# Side-chain swaps in a minibinder against an actinomycete starvation-inducible DNA-binding protein

The starting design is an 88-residue helical minibinder, modelled against a helical surface of the starvation-inducible DNA-binding protein from Actinomycetes. Every structure and outcome described here is a prediction, and none rests on a binding measurement.

Target sequence: MAAITGPITGEAKNTVAEVLQGALVDLIDLSLVAKQAHWNLVGPHFRPIHLQLDEVTSLARTHMDEIAERAVALGINPDGRAATVARSTKLPQPDGGWLEDGKVVATMTDLLDGISKRMHERVHTTEEPDPVTQDLLIAVAQEIDKQHWMFQAQR

Starting binder sequence: GELSEEEIEKLFDNPEAREIMLRIAEDVIEAYRRKKSRRYMRYLMNYRARDLVPYLTADEIMQFIEFLEKALDKLEEEDDDEDDEDDQ

Co-folded model of the target and the binder:
């Protein structure tokens, strides 16, 4: 007997499962990349970028839990294991060592642009099969998009 | 904060930003008329803000978003007032 049986089935469930897993991986790795940059940041614009990176970390950690719990509610097993994230992440990885503030701004802008475009597609893709999941993805996308243009404006 | 007429005029002074801002406003008003949530309209505003970054400062973009939020507030008030007239 399955532990949890959700309200959608078939191809719709497979579509929503792929969307939720992709969003989960993006958010987990975003939290890691943002925190790595937060710890290693140097440069004349340190303080505003340092604080913004922690805002990104916080929103990523909040929303990864919401995404995973939505998957569970639908009878979908979320996979947040480190090995899975490492194999499947689409985020560019920061260099080791000290990270200059201007390079962090450029890197975060590009990274958030990628997540933003994937979230936009996920919002579109979930409209018909699962509007409840779409609403959650809209909330996540709005915060990602705000952080994206605010990094972009510092470039 | 509330924008003065002078701040609004300055915000629309760049012809390229003006065109983009007008298209965003049209899309937000259309979303409102289609009964989309305020959350959806905020998502739209923040997604489209990327188009304004080459022409506006971050403060100016936030001012434009505030302008749209206030315009939506006025539209909601006008719709509520029209519903109440039938009770008089």

Below, residues numbered above 100 belong to the target and all others to the binder. The binder's third helix makes most of the contacts. At one end, R39, Y40, R42 and Y43 cover the region around I138 and Q142, while K36, in the preceding loop, forms a salt bridge with E127. In the middle, N46, Y47 and R50 surround D145. At the other end, V53 rests on Q152 and A153, and A49 joins I61 and M62 of the fourth helix against W149.

Each design is compared with the baseline, the best design up to that point, which is initially the starting sequence.

Design 1. R39->K/Y47->Q/A58->E ranks far worse. In the baseline, R39 pairs with D135 and lies against I138 and A139, Y47 packs against H120 and D145, and A58 grazes W149 and A153. The variant has no reliable bound model, so its contacts are unknown. Losing the ring at 47 or placing a charge beside a nonpolar surface at 58 could be costly, but the swaps cannot be separated.

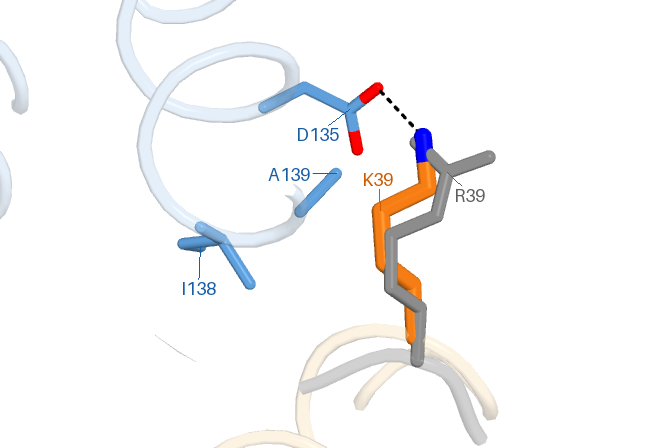
R39->K near target D135, I138 and A139, with the old side chain in gray, the new one in orange and target residues in blue. In every panel, a dashed line is a polar contact in that particular model; some don't hold up in repeat predictions, and the text doesn't count them.

Design 2. A58->L is predicted to bind more weakly. Alanine only brushes W149 and A153, whereas leucine packs against M150 and A153. Elsewhere, the backbone hydrogen bond between R50 and Q152 disappears. The larger side chain may gain its contacts by nudging the binder out of position, and the alanine is retained.

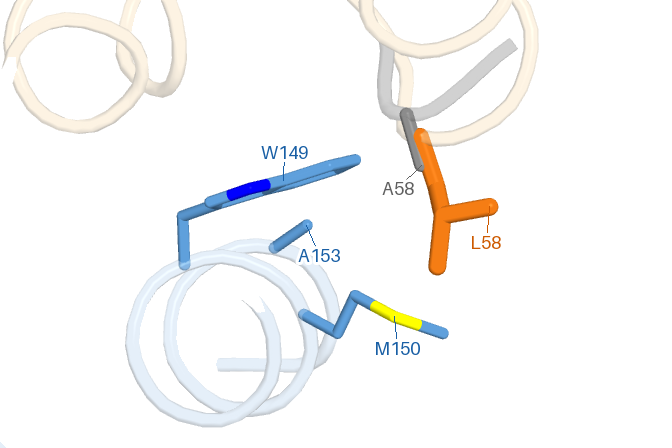
A58->L beside target W149, M150 and A153.

Design 3. With R50->S, predicted affinity increases. Arginine forms salt bridges with D113 and D145, hydrogen-bonds to S116 and lies against H148. Serine gives all of this up and keeps only the backbone hydrogen bond to Q152. The contacts do not explain the gain, although the cost of ordering and desolvating a long charged side chain may offset its interactions. This design becomes the baseline.

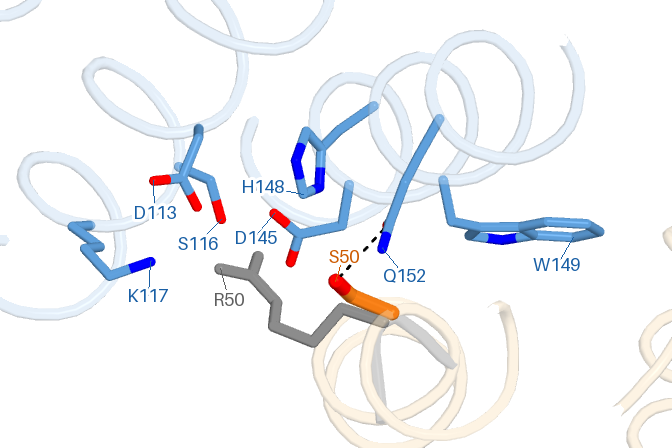
R50->S with target D113, S116, D145, H148 and Q152.

Design 4. N46->Q leaves predicted affinity essentially unchanged. Both amides pack against D145 and K146 and hydrogen-bond to W149. Glutamine, longer by one methylene, also reaches Q142, with no evident benefit. The baseline keeps its asparagine.

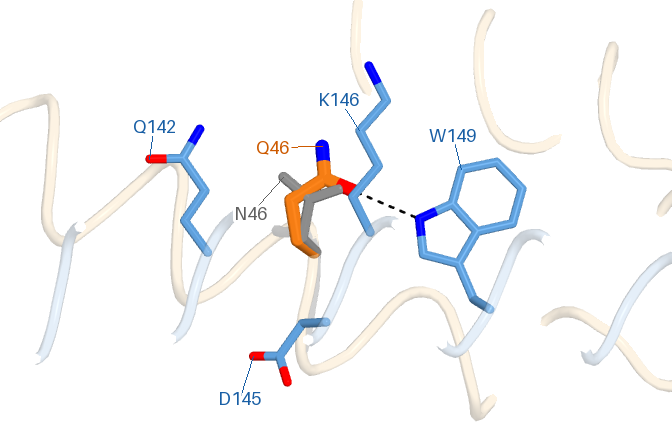
N46->Q among target Q142, D145, K146 and W149.

Design 5. R39->E/N46->Q/Y47->H is superior by the score. E39 loses the salt bridge to D135 and the packing that arginine provided, making only glancing contact with I138 and Q142. Q46 behaves as in design 4. H47 preserves tyrosine's packing against H120 and D145 and adds a hydrogen bond to D145, as a compact ring with a donor nitrogen is well suited to do. That bond is a plausible source of the gain, but only N46->Q has been tested alone, and it was neutral. All three swaps are carried forward.

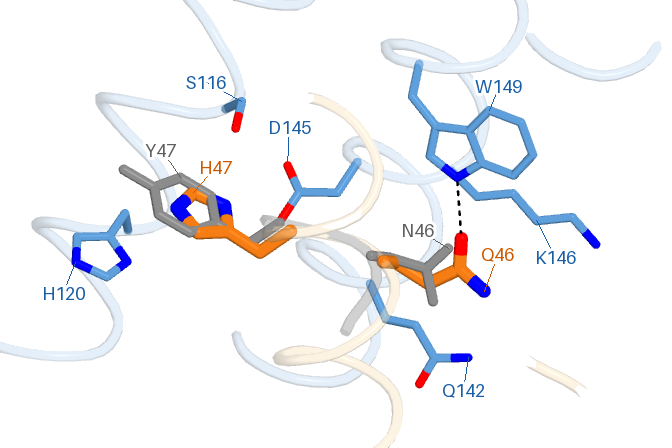
N46->Q and Y47->H with target S116, H120, Q142, D145, K146 and W149.

Design 6. A58->F is expected to reduce affinity sharply. A bulky ring replaces the methyl group at the edge of W149 and A153, and no dependable complex is obtained. Together with the milder penalty for leucine, this suggests that position 58 has little room to spare.

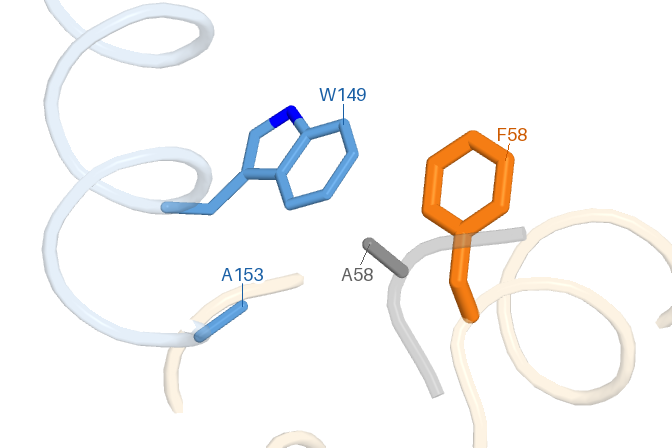
A58->F next to target W149 and A153.

Design 7. E39->R/Y43->H/A49->R is far inferior by the score. In the baseline, E39 is peripheral, Y43 hydrogen-bonds to H120 and packs against I138, A141 and Q142, and A49 lies on W149. The variant cannot be placed on the target with confidence. Since the starting design accommodates R39, the likelier causes are a smaller, more polar ring at 43 or a long charged chain crowding W149, though neither is isolated.

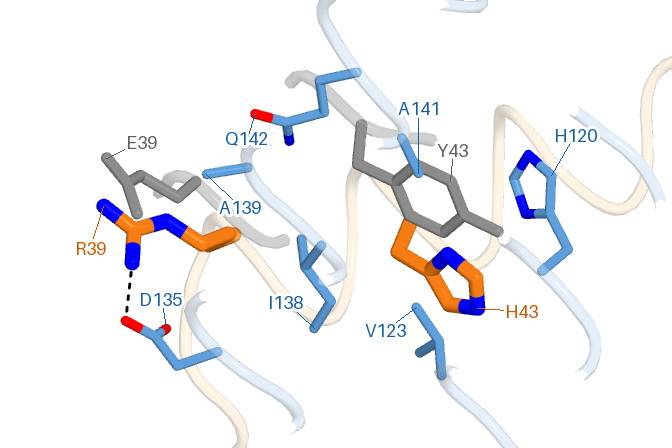
Y43->H and E39->R near target H120, V123, D135, I138, A141 and Q142.

Design 8. Y43->M is predicted to bind more tightly. Methionine gives up tyrosine's hydrogen bond to H120 but packs against that residue, retains I138, A141 and Q142, and newly reaches V123. Nearby, H47 gains a hydrogen bond to H120, while Q46 loses contact with Q142. A flexible nonpolar chain probably fits this largely hydrophobic patch better than a rigid ring, and may free H120 to pair with H47. M43 joins the baseline.

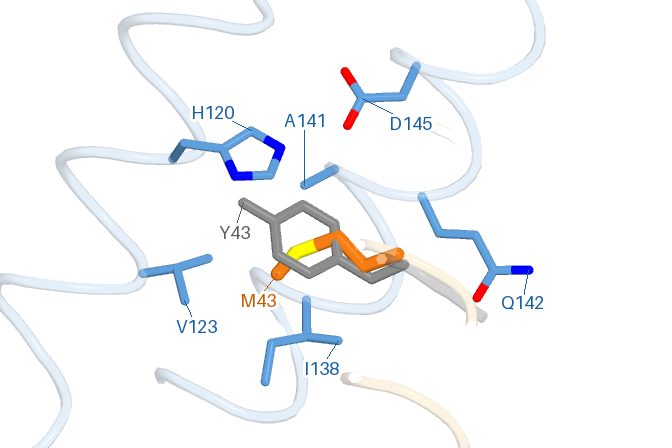
Y43->M against target H120, V123, I138, A141 and Q142.

Design 9. R34->K ranks about level with the baseline. The position lies in the binder's second helix, where neither side chain makes lasting contact with the target. The swap also preserves the positive charge, and it is not adopted.

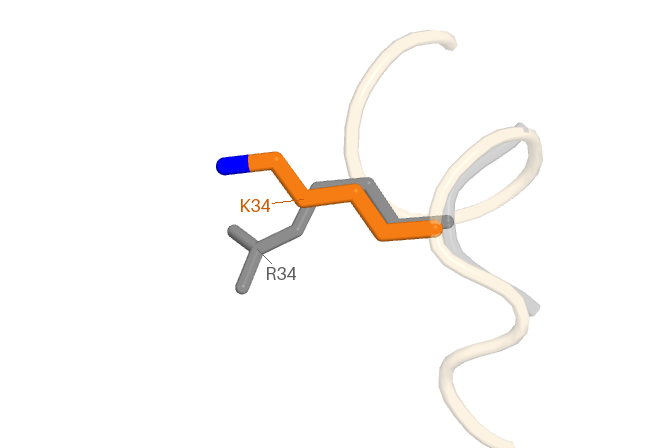
R34->K, with no target residue close enough to be drawn.

Design 10. R23->S has no appreciable effect on predicted affinity. This swap in the second helix removes both bulk and charge, but neither arginine nor serine engages the target steadily, which probably accounts for the tolerance. R23 stays.

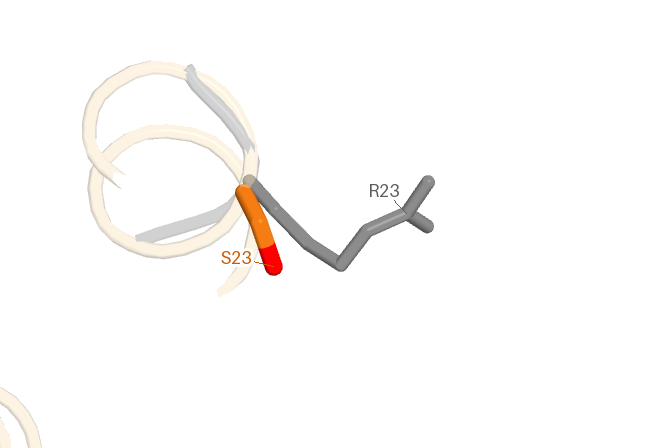
R23->S, with no target residue nearby to show.

Design 11. E60->Q is equivalent to the baseline by the score. Although its neighbours I61 and M62 pack against W149, position 60 has no persistent target contact as either an acid or an amide. Its charge appears unimportant, and the baseline stands.

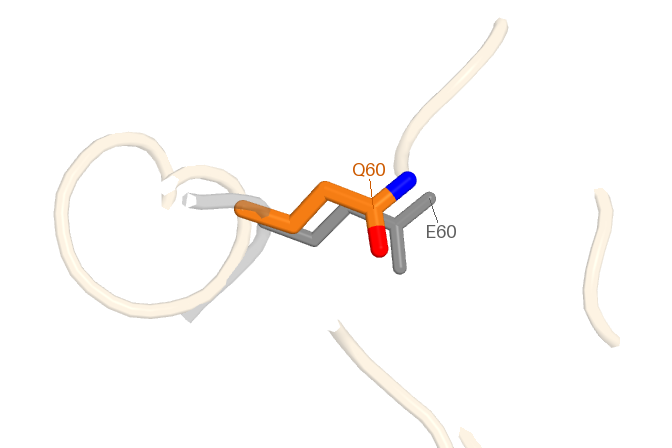
E60->Q, shown without target residues because none lies close.

Design 12. E39->R/R42->S/S50->R is predicted to bind about as tightly as the baseline. R39 recovers its salt bridge to D135 and its packing against I138 and A139. R50 regains D113, D145, S116 and H148, while dropping an additional hydrogen bond that S50 makes to Q152 in this baseline. S42 retains only a trace of arginine's contact with Q142, which Q46 now reaches. The restored salt bridges bring no net gain, yet the benefit of S50 in design 3 is not visibly reversed either. The swaps may offset one another, or the preference at 50 may depend on its neighbours. None is kept.

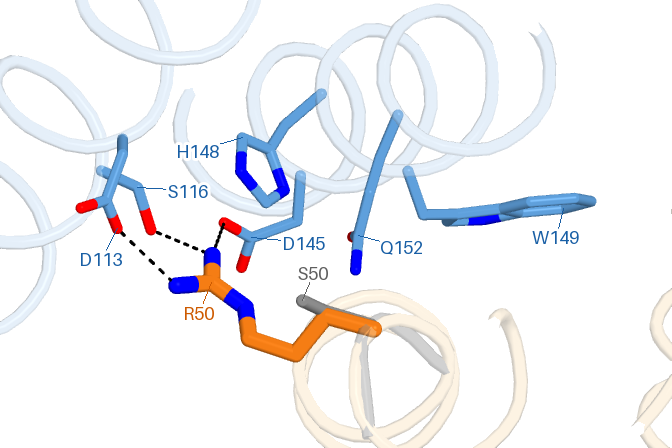
S50->R with target D113, S116, D145, H148 and Q152.

Design 13. For R42->S alone, predicted affinity is little changed. Serine is too short to pack against Q142 as arginine does, but Q46 again picks up that contact and may compensate. Position 42 therefore seems to contribute little, and R42 remains in the baseline.

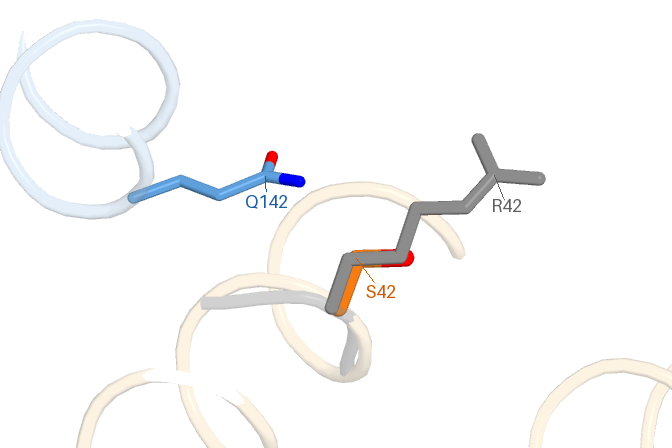
R42->S beside target Q142.

Design 14. With H47->F/V53->I/I61->L, predicted affinity decreases steeply. The baseline H47 hydrogen-bonds to S116, H120 and D145, V53 packs against W149, Q152 and A153, and I61 lies on W149. No trustworthy binding mode emerges for the variant. Phenylalanine cannot supply histidine's hydrogen bonds, but the tyrosine ring was accommodated here earlier, so the reshaped side chains around W149 may matter as well.

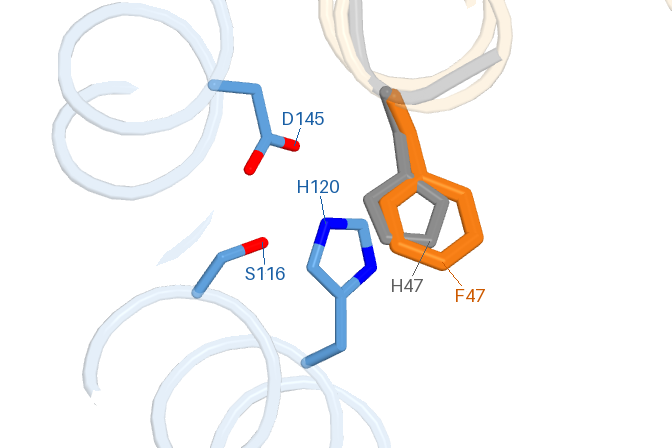
H47->F facing target S116, H120 and D145.

Design 15. V53->L/I61->F/M62->F ranks much worse. All three original residues pack against W149, with V53 also covering Q152 and A153. The replacements are hydrophobic but bulkier, and the model no longer settles on a confident complex. Overfilling the space around the tryptophan, or disturbing the packing between the binder's own helices, is a reasonable explanation, though no single swap can be blamed.

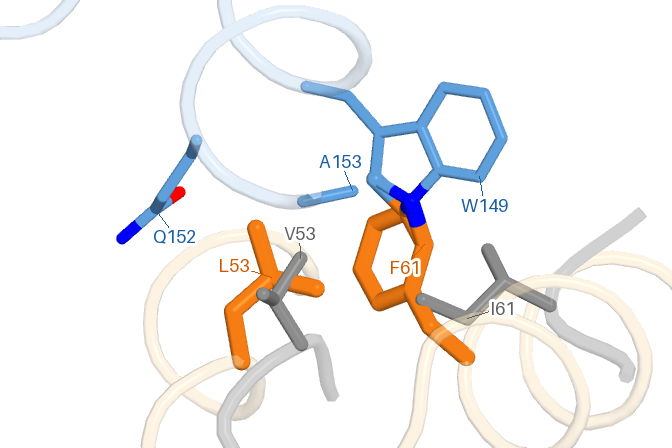
V53->L and I61->F around target W149, Q152 and A153.

Design 16. R42->H/M43->Y/I61->F is predicted to bind far more weakly. The swaps alter the contact of R42 with Q142, the fit of M43 between H120, V123 and I138, and the packing of I61 on W149. The resulting placement is too uncertain to read contacts from. Position 42 tolerates serine, and Y43, though less favorable than methionine, supports a complex in earlier designs. Suspicion thus falls on I61->F, shared with design 15 but never tested alone.

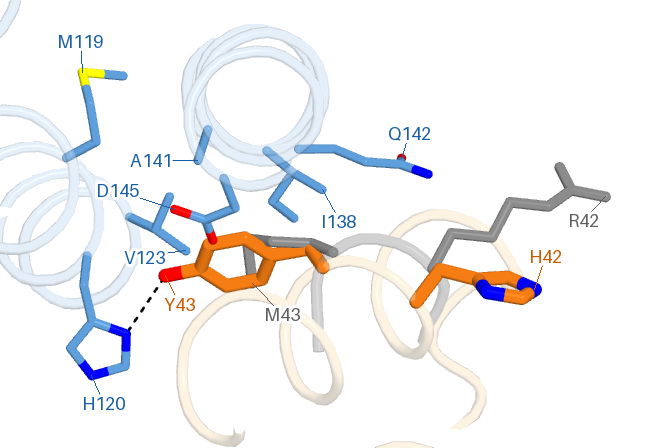
M43->Y and R42->H near target H120, V123, I138, A141 and Q142.

Design 17. R18->Q ranks no differently from the baseline to any meaningful degree. Like the other positions tested in the second helix, it has no stable contact with the target before or after the swap. The arginine is retained.

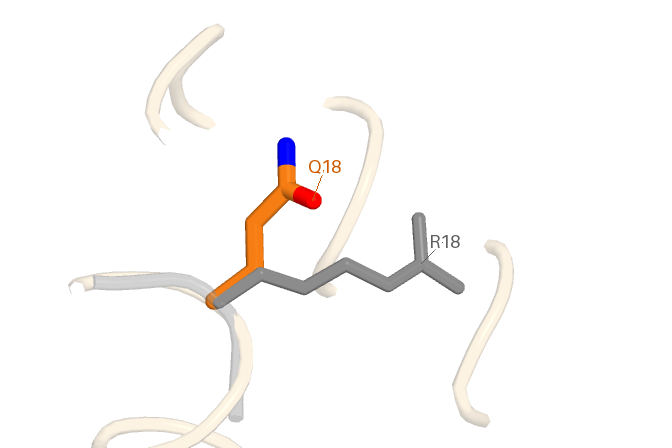
R18->Q, with no target residue within drawing range.

The best design overall is design 8, which carries R39->E/Y43->M/N46->Q/Y47->H/R50->S. It ranks far better than the starting design, and its interface is predicted with confidence.

Final binder sequence: GELSEEEIEKLFDNPEAREIMLRIAEDVIEAYRRKKSREYMRMLMQHRASDLVPYLTADEIMQFIEFLEKALDKLEEEDDDEDDEDDQ

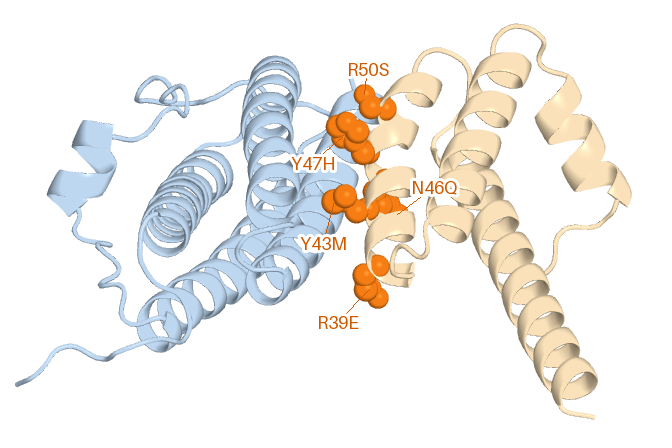
The final complex, with the target in pale blue, the binder in pale orange and the side chains that differ from the start as orange spheres.

For this target, the predictions favor an interface carried by the binder's third helix, with support from the fourth. Position 43 is best served by a flexible nonpolar side chain such as methionine, which packs against H120, V123, I138, A141 and Q142. Histidine at 47 bonds to the polar cluster of S116, H120 and D145, although its benefit is never isolated. Either amide at 46 can hydrogen-bond to W149, and serine at 50 suffices to engage Q152. The salt bridge from K36 to E127 and the packing of Y40 on I138 persist but are untested, while the salt bridges from 39 and 50 appear dispensable.

Around W149, the predictions favor the existing small and medium hydrophobic residues, A49, V53, A58, I61 and M62. They argue against added bulk there, directly at 58 and, through combined swaps, at the other positions. Swaps at 18, 23, 34 and 60, away from the interface, and shortening the side chain at 42 are expected to make little difference.